# Nanobody design against a tail assembly chaperone

The target was a tail assembly chaperone, or possibly one domain of it. The binding site lay on a helical surface and its neighbouring loops.

Target sequence: MREFTTSAKVAQQAGDGNKLPDVKFKLDKVEMTCRAPKDAQLAYLVAAASTSRTQEDQVAAVLDFFEQTLDPMSLRVFRKRLLDTDDEFDFSDAMGIFTHVVEEWSARPTGSGSDS

Starting nanobody (VHH, 125 residues): QVQLQESGGGLVQPGGSLRLSCAASGFTFSIAVMGWFRQAPGKEREFVAASLLGGLSTNYADSVKGRFTISTDNAKNTVYLQMNSLNSGDTAVYYCAAKKSLRGLRYRPEDYDYWGQGTQVTVSS

Structure prediction before any mutation:
Amino acid sequence: MREFTTSAKVAQQAGDGNKLPDVKFKLDKVEMTCRAPKDAQLAYLVAAASTSRTQEDQVAAVLDFFEQTLDPMSLRVFRKRLLDTDDEFDFSDAMGIFTHVVEEWSARPTGSGSDS
Amino acid sequence: QVQLQESGGGLVQPGGSLRLSCAASGFTFSIAVMGWFRQAPGKEREFVAASLLGGLSTNYADSVKGRFTISTDNAKNTVYLQMNSLNSGDTAVYYCAAKKSLRGLRYRPEDYDYWGQGTQVTVSS
Repeated sequence: MREFTTSAKVAQQAGDGNKLPDVKFKLDKVEMTCRAPKDAQLAYLVAAASTSRTQEDQVAAVLDFFEQTLDPMSLRVFRKRLLDTDDEFDFSDAMGIFTHVVEEWSARPTGSGSDS
Repeated sequence: QVQLQESGGGLVQPGGSLRLSCAASGFTFSIAVMGWFRQAPGKEREFVAASLLGGLSTNYADSVKGRFTISTDNAKNTVYLQMNSLNSGDTAVYYCAAKKSLRGLRYRPEDYDYWGQGTQVTVSS
């Protein structure tokens, strides 16, 4: 029987190539956190998007993103508002949040704080 | 190892349209970003557009926003760039590029792991 052992946790490893940062944002007055995804979660989301044939499939992929990345308290707030018929928070707002979070991960300069 | 192959370049009149394709092959799993860059003679390679996470997020350079659209056919590992309302400033060699990670900058060529050979787009005046 072949044995597989999980790698030692490297959460304390610093320097270039370390993990993406968590992203914090406010939904109205509530602080929300998207936790940095590991590579397996990103690959899963890319694979889910690769089977998308309809707008409904793309909506499902974005919601799966939030299920995997929002911390537990943030996810409860997100789902409660999104599924409340009387709440104005809707999928277009969720898309805006998704775009912001991915922007923070893919366009955020490291260590640069000077005016342009 | 990932290979990228562009196609669809050519000569077009101002105001015209072209559609570029980029087919990816090899070990394409975990490619997080597919991007388009362009380089005019004597200029540095500049960002045009990116598709992130299999097309769930897209971004454009300001100079092409509203005229260019990036899209994907993930079943074919292919990314498209639809270019409309072309003008002489769009004349360049267009390159497809891929990143394995979201880390780094989507608009910086140095952060991309794989590159195609380029396809020429010429907008005649």

All structures and binding effects here were model predictions, and experiments might show something different. Residues were numbered sequentially along each chain, not by an antibody scheme. Each trial was built on and compared with the current lead, the best design up to that point.

## Trial 1: R to L at position 103, R to P at position 106

Both changes removed CDR3 arginines from the starting design, which had no reliable predicted placement and thus no assignable contacts. The modelled interface deteriorated. The variant could not be placed either, leaving the result unexplained, and the start remained the current lead.

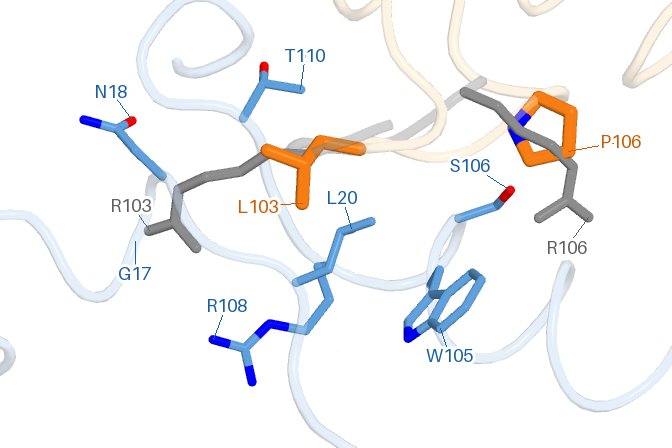
Binder changes R to L at position 103 and R to P at position 106 near target N18, W105 and S106, with old side chains gray, new ones orange and target residues blue. Dashes in these pictures mark polar contacts in a single prediction; the description keeps to bonds found in a majority of the models.

## Trial 2: A to L at position 32, R to H at position 103

Neither the CDR1 alanine nor the CDR3 arginine had dependable contacts. With both replaced, the modelled interface improved, and this became the current lead. Binder L32 rested against target L42 and V46, and binder H103 against target N18. Leucine plausibly suited that hydrophobic patch, though neither change was tested alone.

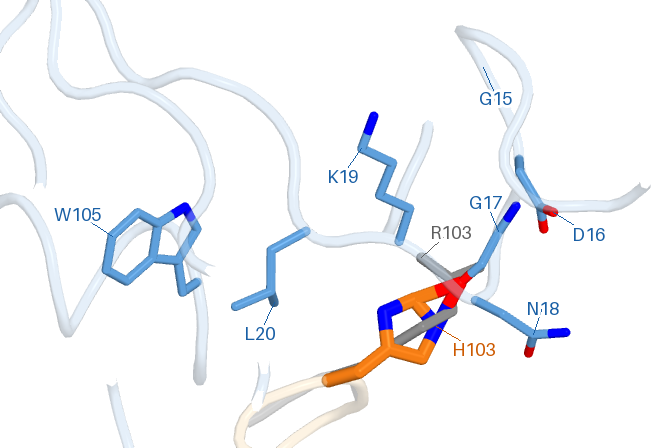
Binder R to H at position 103, near target N18, L20 and W105.

## Trial 3: L to R at position 102

This CDR3 leucine nestled against target L20, L42 and W105. Arginine made the modelled interface deteriorate sharply, and no reliable placement remained. Putting a charge among these nonpolar side chains was probably costly. The leucine stayed.

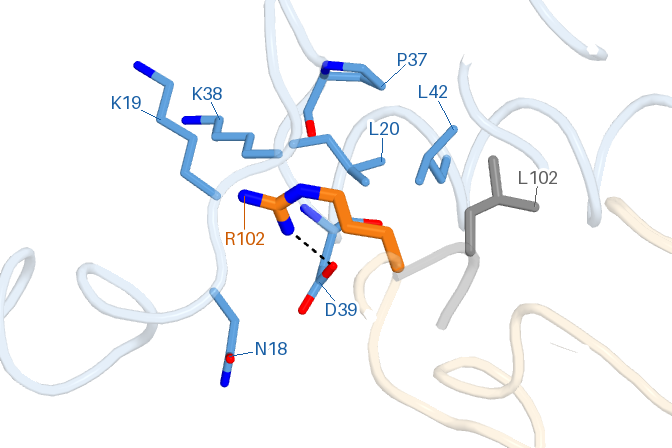
Binder L to R at position 102, near target L20 and L42.

## Trial 4: L to K at position 32, L to Q at position 53

Binder L32 touched target L42 and V46, while L53 in CDR2 touched target V46 and F98. The modelled interface deteriorated severely, and the pair was discarded. The binding position became uncertain, probably because polar side chains now faced a hydrophobic surface, although either change could have been responsible.

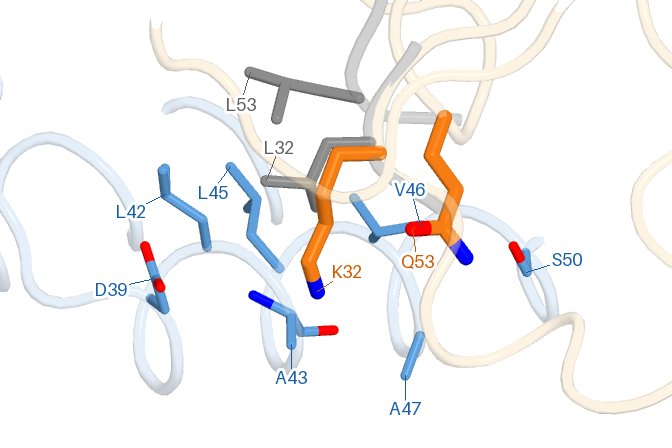
Binder L to K at position 32 and L to Q at position 53, laid onto the earlier design's pose near target L42 and V46.

## Trial 5: L to V at position 56, L to T at position 105

In CDR2, L56 sat among target L45, A49, Q58, A61 and F98. In CDR3, L105 lay against target A107 and R108. A large deterioration of the modelled interface followed, and neither change was kept. The variant had no dependable placement. Valine may have been too short to fill the space at 56, but its effect was not isolated.

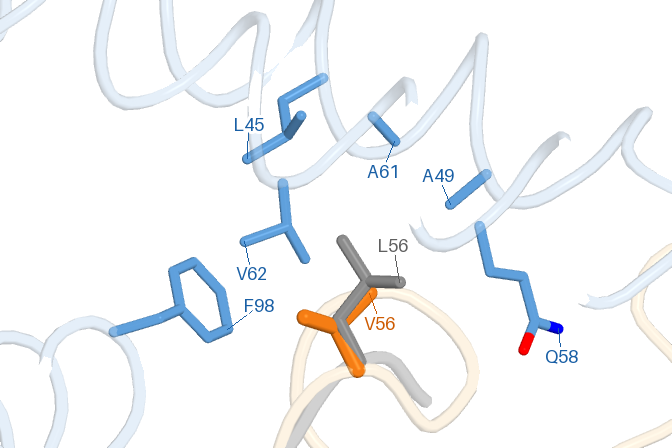
Binder L to V at position 56, laid onto the earlier design's pose near target L45, A49, Q58 and F98.

## Trial 6: G to D at position 54

This CDR2 glycine only grazed target V46 and A49. With aspartate, the modelled interface deteriorated greatly and the complex could no longer be predicted reliably. A carboxylate probably fitted poorly so close to nonpolar residues, and the current lead stood.

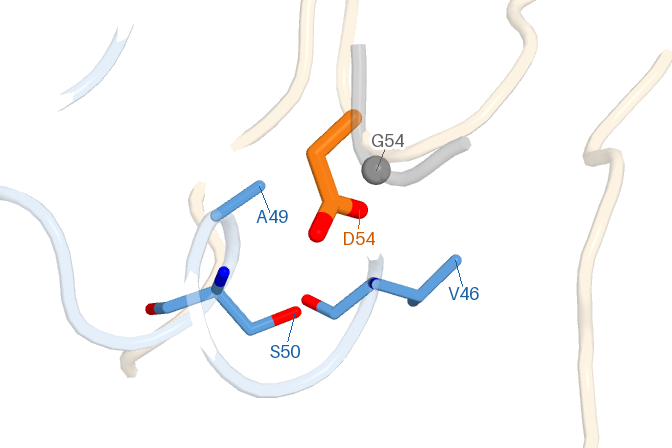
Binder G to D at position 54, laid onto the earlier design's pose near target V46, A49 and S50.

## Trial 7: N to K at position 59

The CDR2 asparagine made marginal contact with target E103. The modelled interface was essentially unchanged, so the lysine was not adopted. It formed a salt bridge with target E103, while binder L53 gained contact with target V102 and binder Y107 lost contact with target A107. The cost of stripping water from the charges may have offset their attraction.

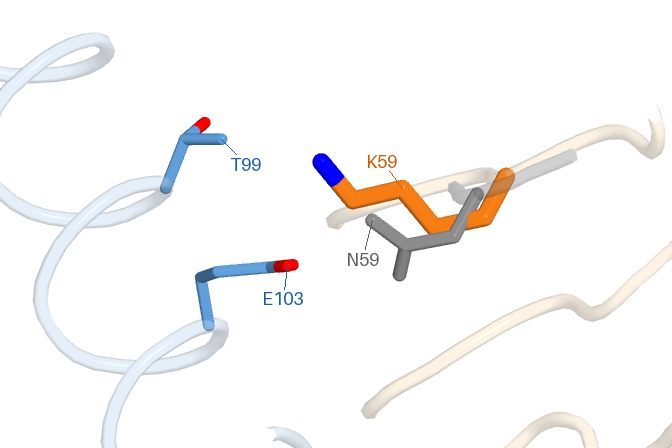
Binder N to K at position 59, near target T99 and E103.

## Trial 8: L to P at position 102, R to G at position 106

Binder L102 contacted target L20, L42 and W105. Binder R106 formed a salt bridge with target E103 and a backbone-to-backbone hydrogen bond with target S106. Together the changes caused the modelled interface to deteriorate badly, and both were dropped. No trustworthy placement survived, perhaps reflecting lost side-chain contacts, a distorted CDR3, or both.

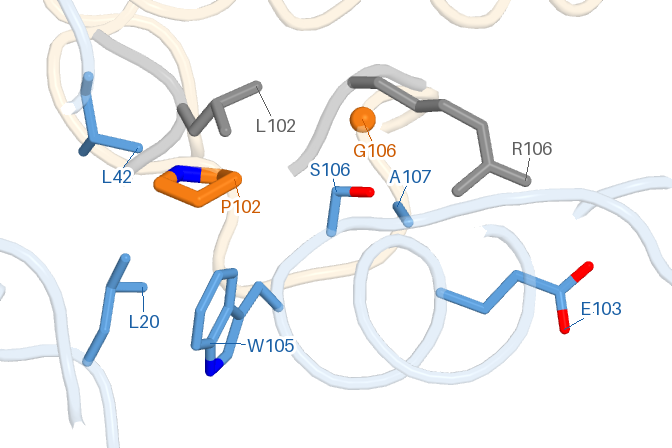
Binder L to P at position 102 and R to G at position 106, near target L20, L42, E103 and W105.

## Trial 9: G to M at position 104

This CDR3 glycine brushed target W105 and S106. The modelled interface deteriorated steeply with methionine, leaving the nanobody without a settled position. The loop may have lacked room for a side chain or needed backbone angles that favor glycine, which was retained.

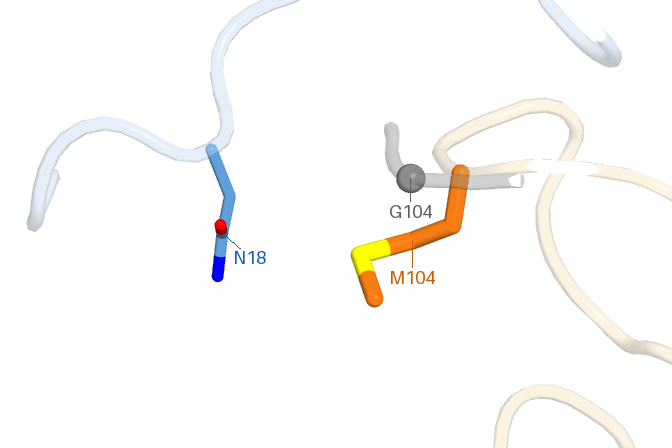
Binder G to M at position 104, near target N18.

## Trial 10: L to G at position 105

Binder L105 leaned on target A107 and R108. Removing its side chain improved the modelled interface and gave a new current lead. The glycine only skimmed target S106 and R108, but binder R106 gained a hydrogen bond to the backbone of target S106, and binder L53 reached target V102. Added flexibility may have let the loop seat better.

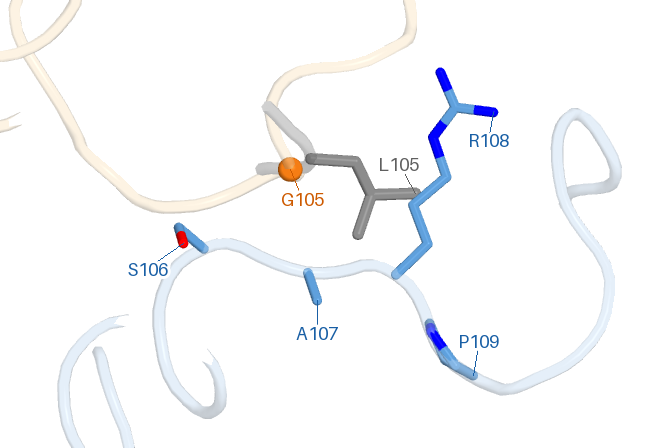
Binder L to G at position 105, near target S106, A107 and R108.

## Trial 11: G to P at position 105, Y to G at position 107

Binder G105 lightly touched target S106 and R108, and binder Y107 had no persistent contact. Here the modelled interface deteriorated, and the current lead was kept. Proline met target R108, but both interactions gained in trial 10 disappeared. Its rigidity may have been responsible, though the tyrosine's removal could also have mattered.

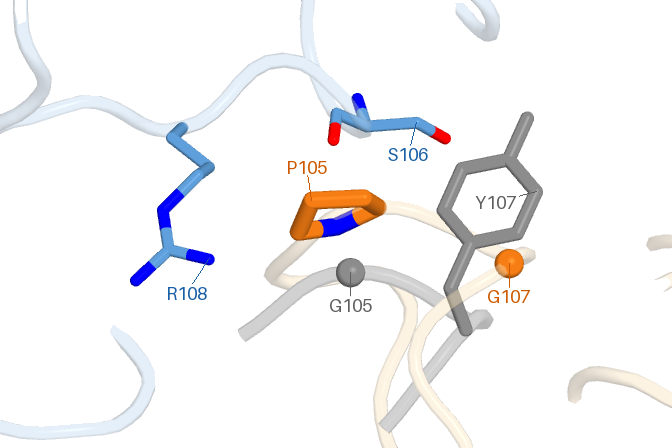
Binder G to P at position 105 and Y to G at position 107, near target S106 and R108.

## Trial 12: S to D at position 57

This CDR2 serine sat at the edge of contact with target V102. Aspartate brought a severe deterioration of the modelled interface and was rejected. The placement became unreliable, possibly because the new charge lay near hydrophobic V102 and acidic E103 of the target.

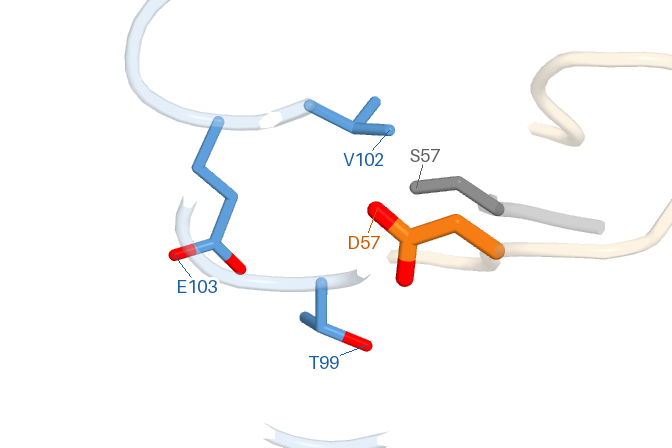
Binder S to D at position 57, near target T99, V102 and E103.

## Trial 13: G to A at position 54, Y to D at position 107

Binder G54 grazed target V46 and A49, while binder Y107 made no lasting contact. The modelled interface improved, and both changes entered the current lead. Alanine fitted against target A49 and S50, whereas the new aspartate found no steady partner. A methyl group plausibly suited a tight spot that had not tolerated aspartate in trial 6, but the credit could not be divided.

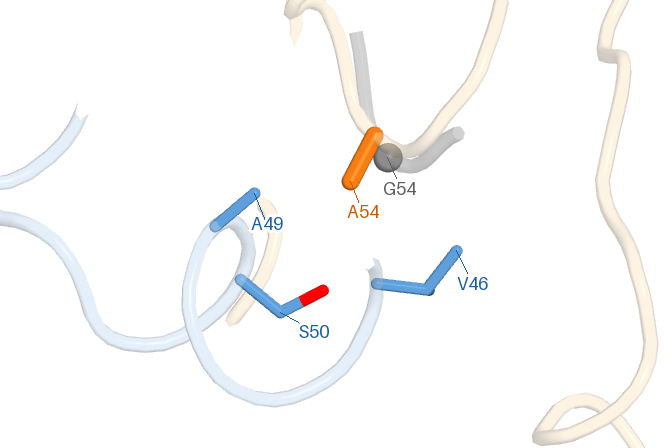
Binder G to A at position 54, near target V46, A49 and S50.

## Trial 14: R to S at position 106

Binder R106 paired with target E103 and lay against target S106, hydrogen-bonding to it. With serine, the modelled interface deteriorated. The new residue only brushed target R108, and a new backbone hydrogen bond from binder G105 to target S106 apparently did not compensate for the arginine's lost interactions. Arginine was retained.

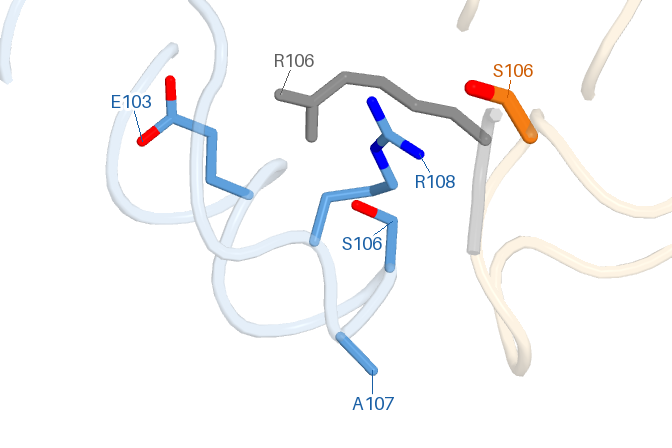
Binder R to S at position 106, near target E103, S106 and R108.

## Trial 15: D to T at position 111

This CDR3 aspartate had no stable target contact. The modelled interface improved, and threonine was carried forward. It made no steady contact either, but binder D107 now formed a salt bridge with target R108. Binder R108 left target P109 and lay against target R108, despite their like charges. The effect was probably indirect, through a rearranged loop.

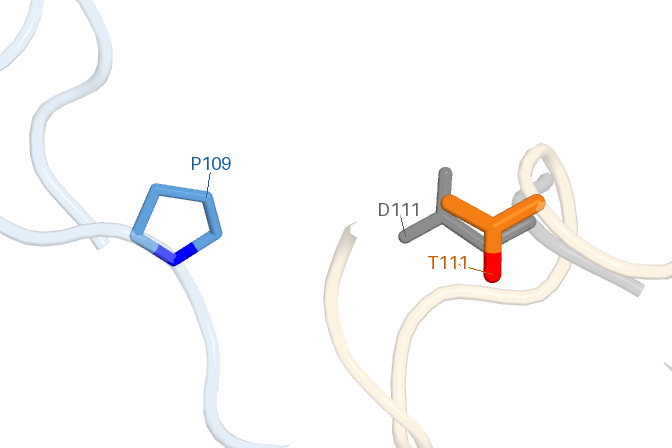
Binder D to T at position 111, near target P109.

## The final design

The best design came from trial 15 and carried binder L32, A54, H103, G105, D107 and T111 as its changes. Its modelled interface was greatly improved over the start and was predicted with confidence.

Final sequence: QVQLQESGGGLVQPGGSLRLSCAASGFTFSILVMGWFRQAPGKEREFVAASLLAGLSTNYADSVKGRFTISTDNAKNTVYLQMNSLNSGDTAVYYCAAKKSLHGGRDRPETYDYWGQGTQVTVSS

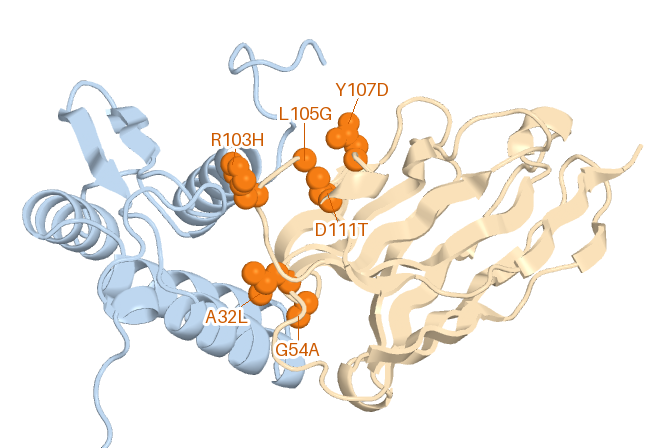
The final complex, with the target pale blue, the binder pale orange and side chains that differ from the start as orange spheres.

## What this target wants from a binder

The predictions favored hydrophobic side chains against the target's helices. Binder L32 covered target L42, L52 and L53 met target V102, and L53 also met target V46. Binder L56 sat among target L45, A49, Q58, V62 and F98, with small A54 against target A49 and S50. In CDR3, L102 and H103 both contacted target L20, reaching target W105 and N18 respectively.

Toward the target's C-terminal end, the predictions favored glycines at binder 104 and 105, arginine at 106 to engage target E103 and S106, and neutral threonine over aspartate at 111. Binder D107 paired with target R108 in the final model.

They disfavored arginine at binder 102, aspartate at 54 or 57, methionine at 104, and polar replacements at 32 and 53 together. An added salt bridge from binder 59 brought no predicted gain.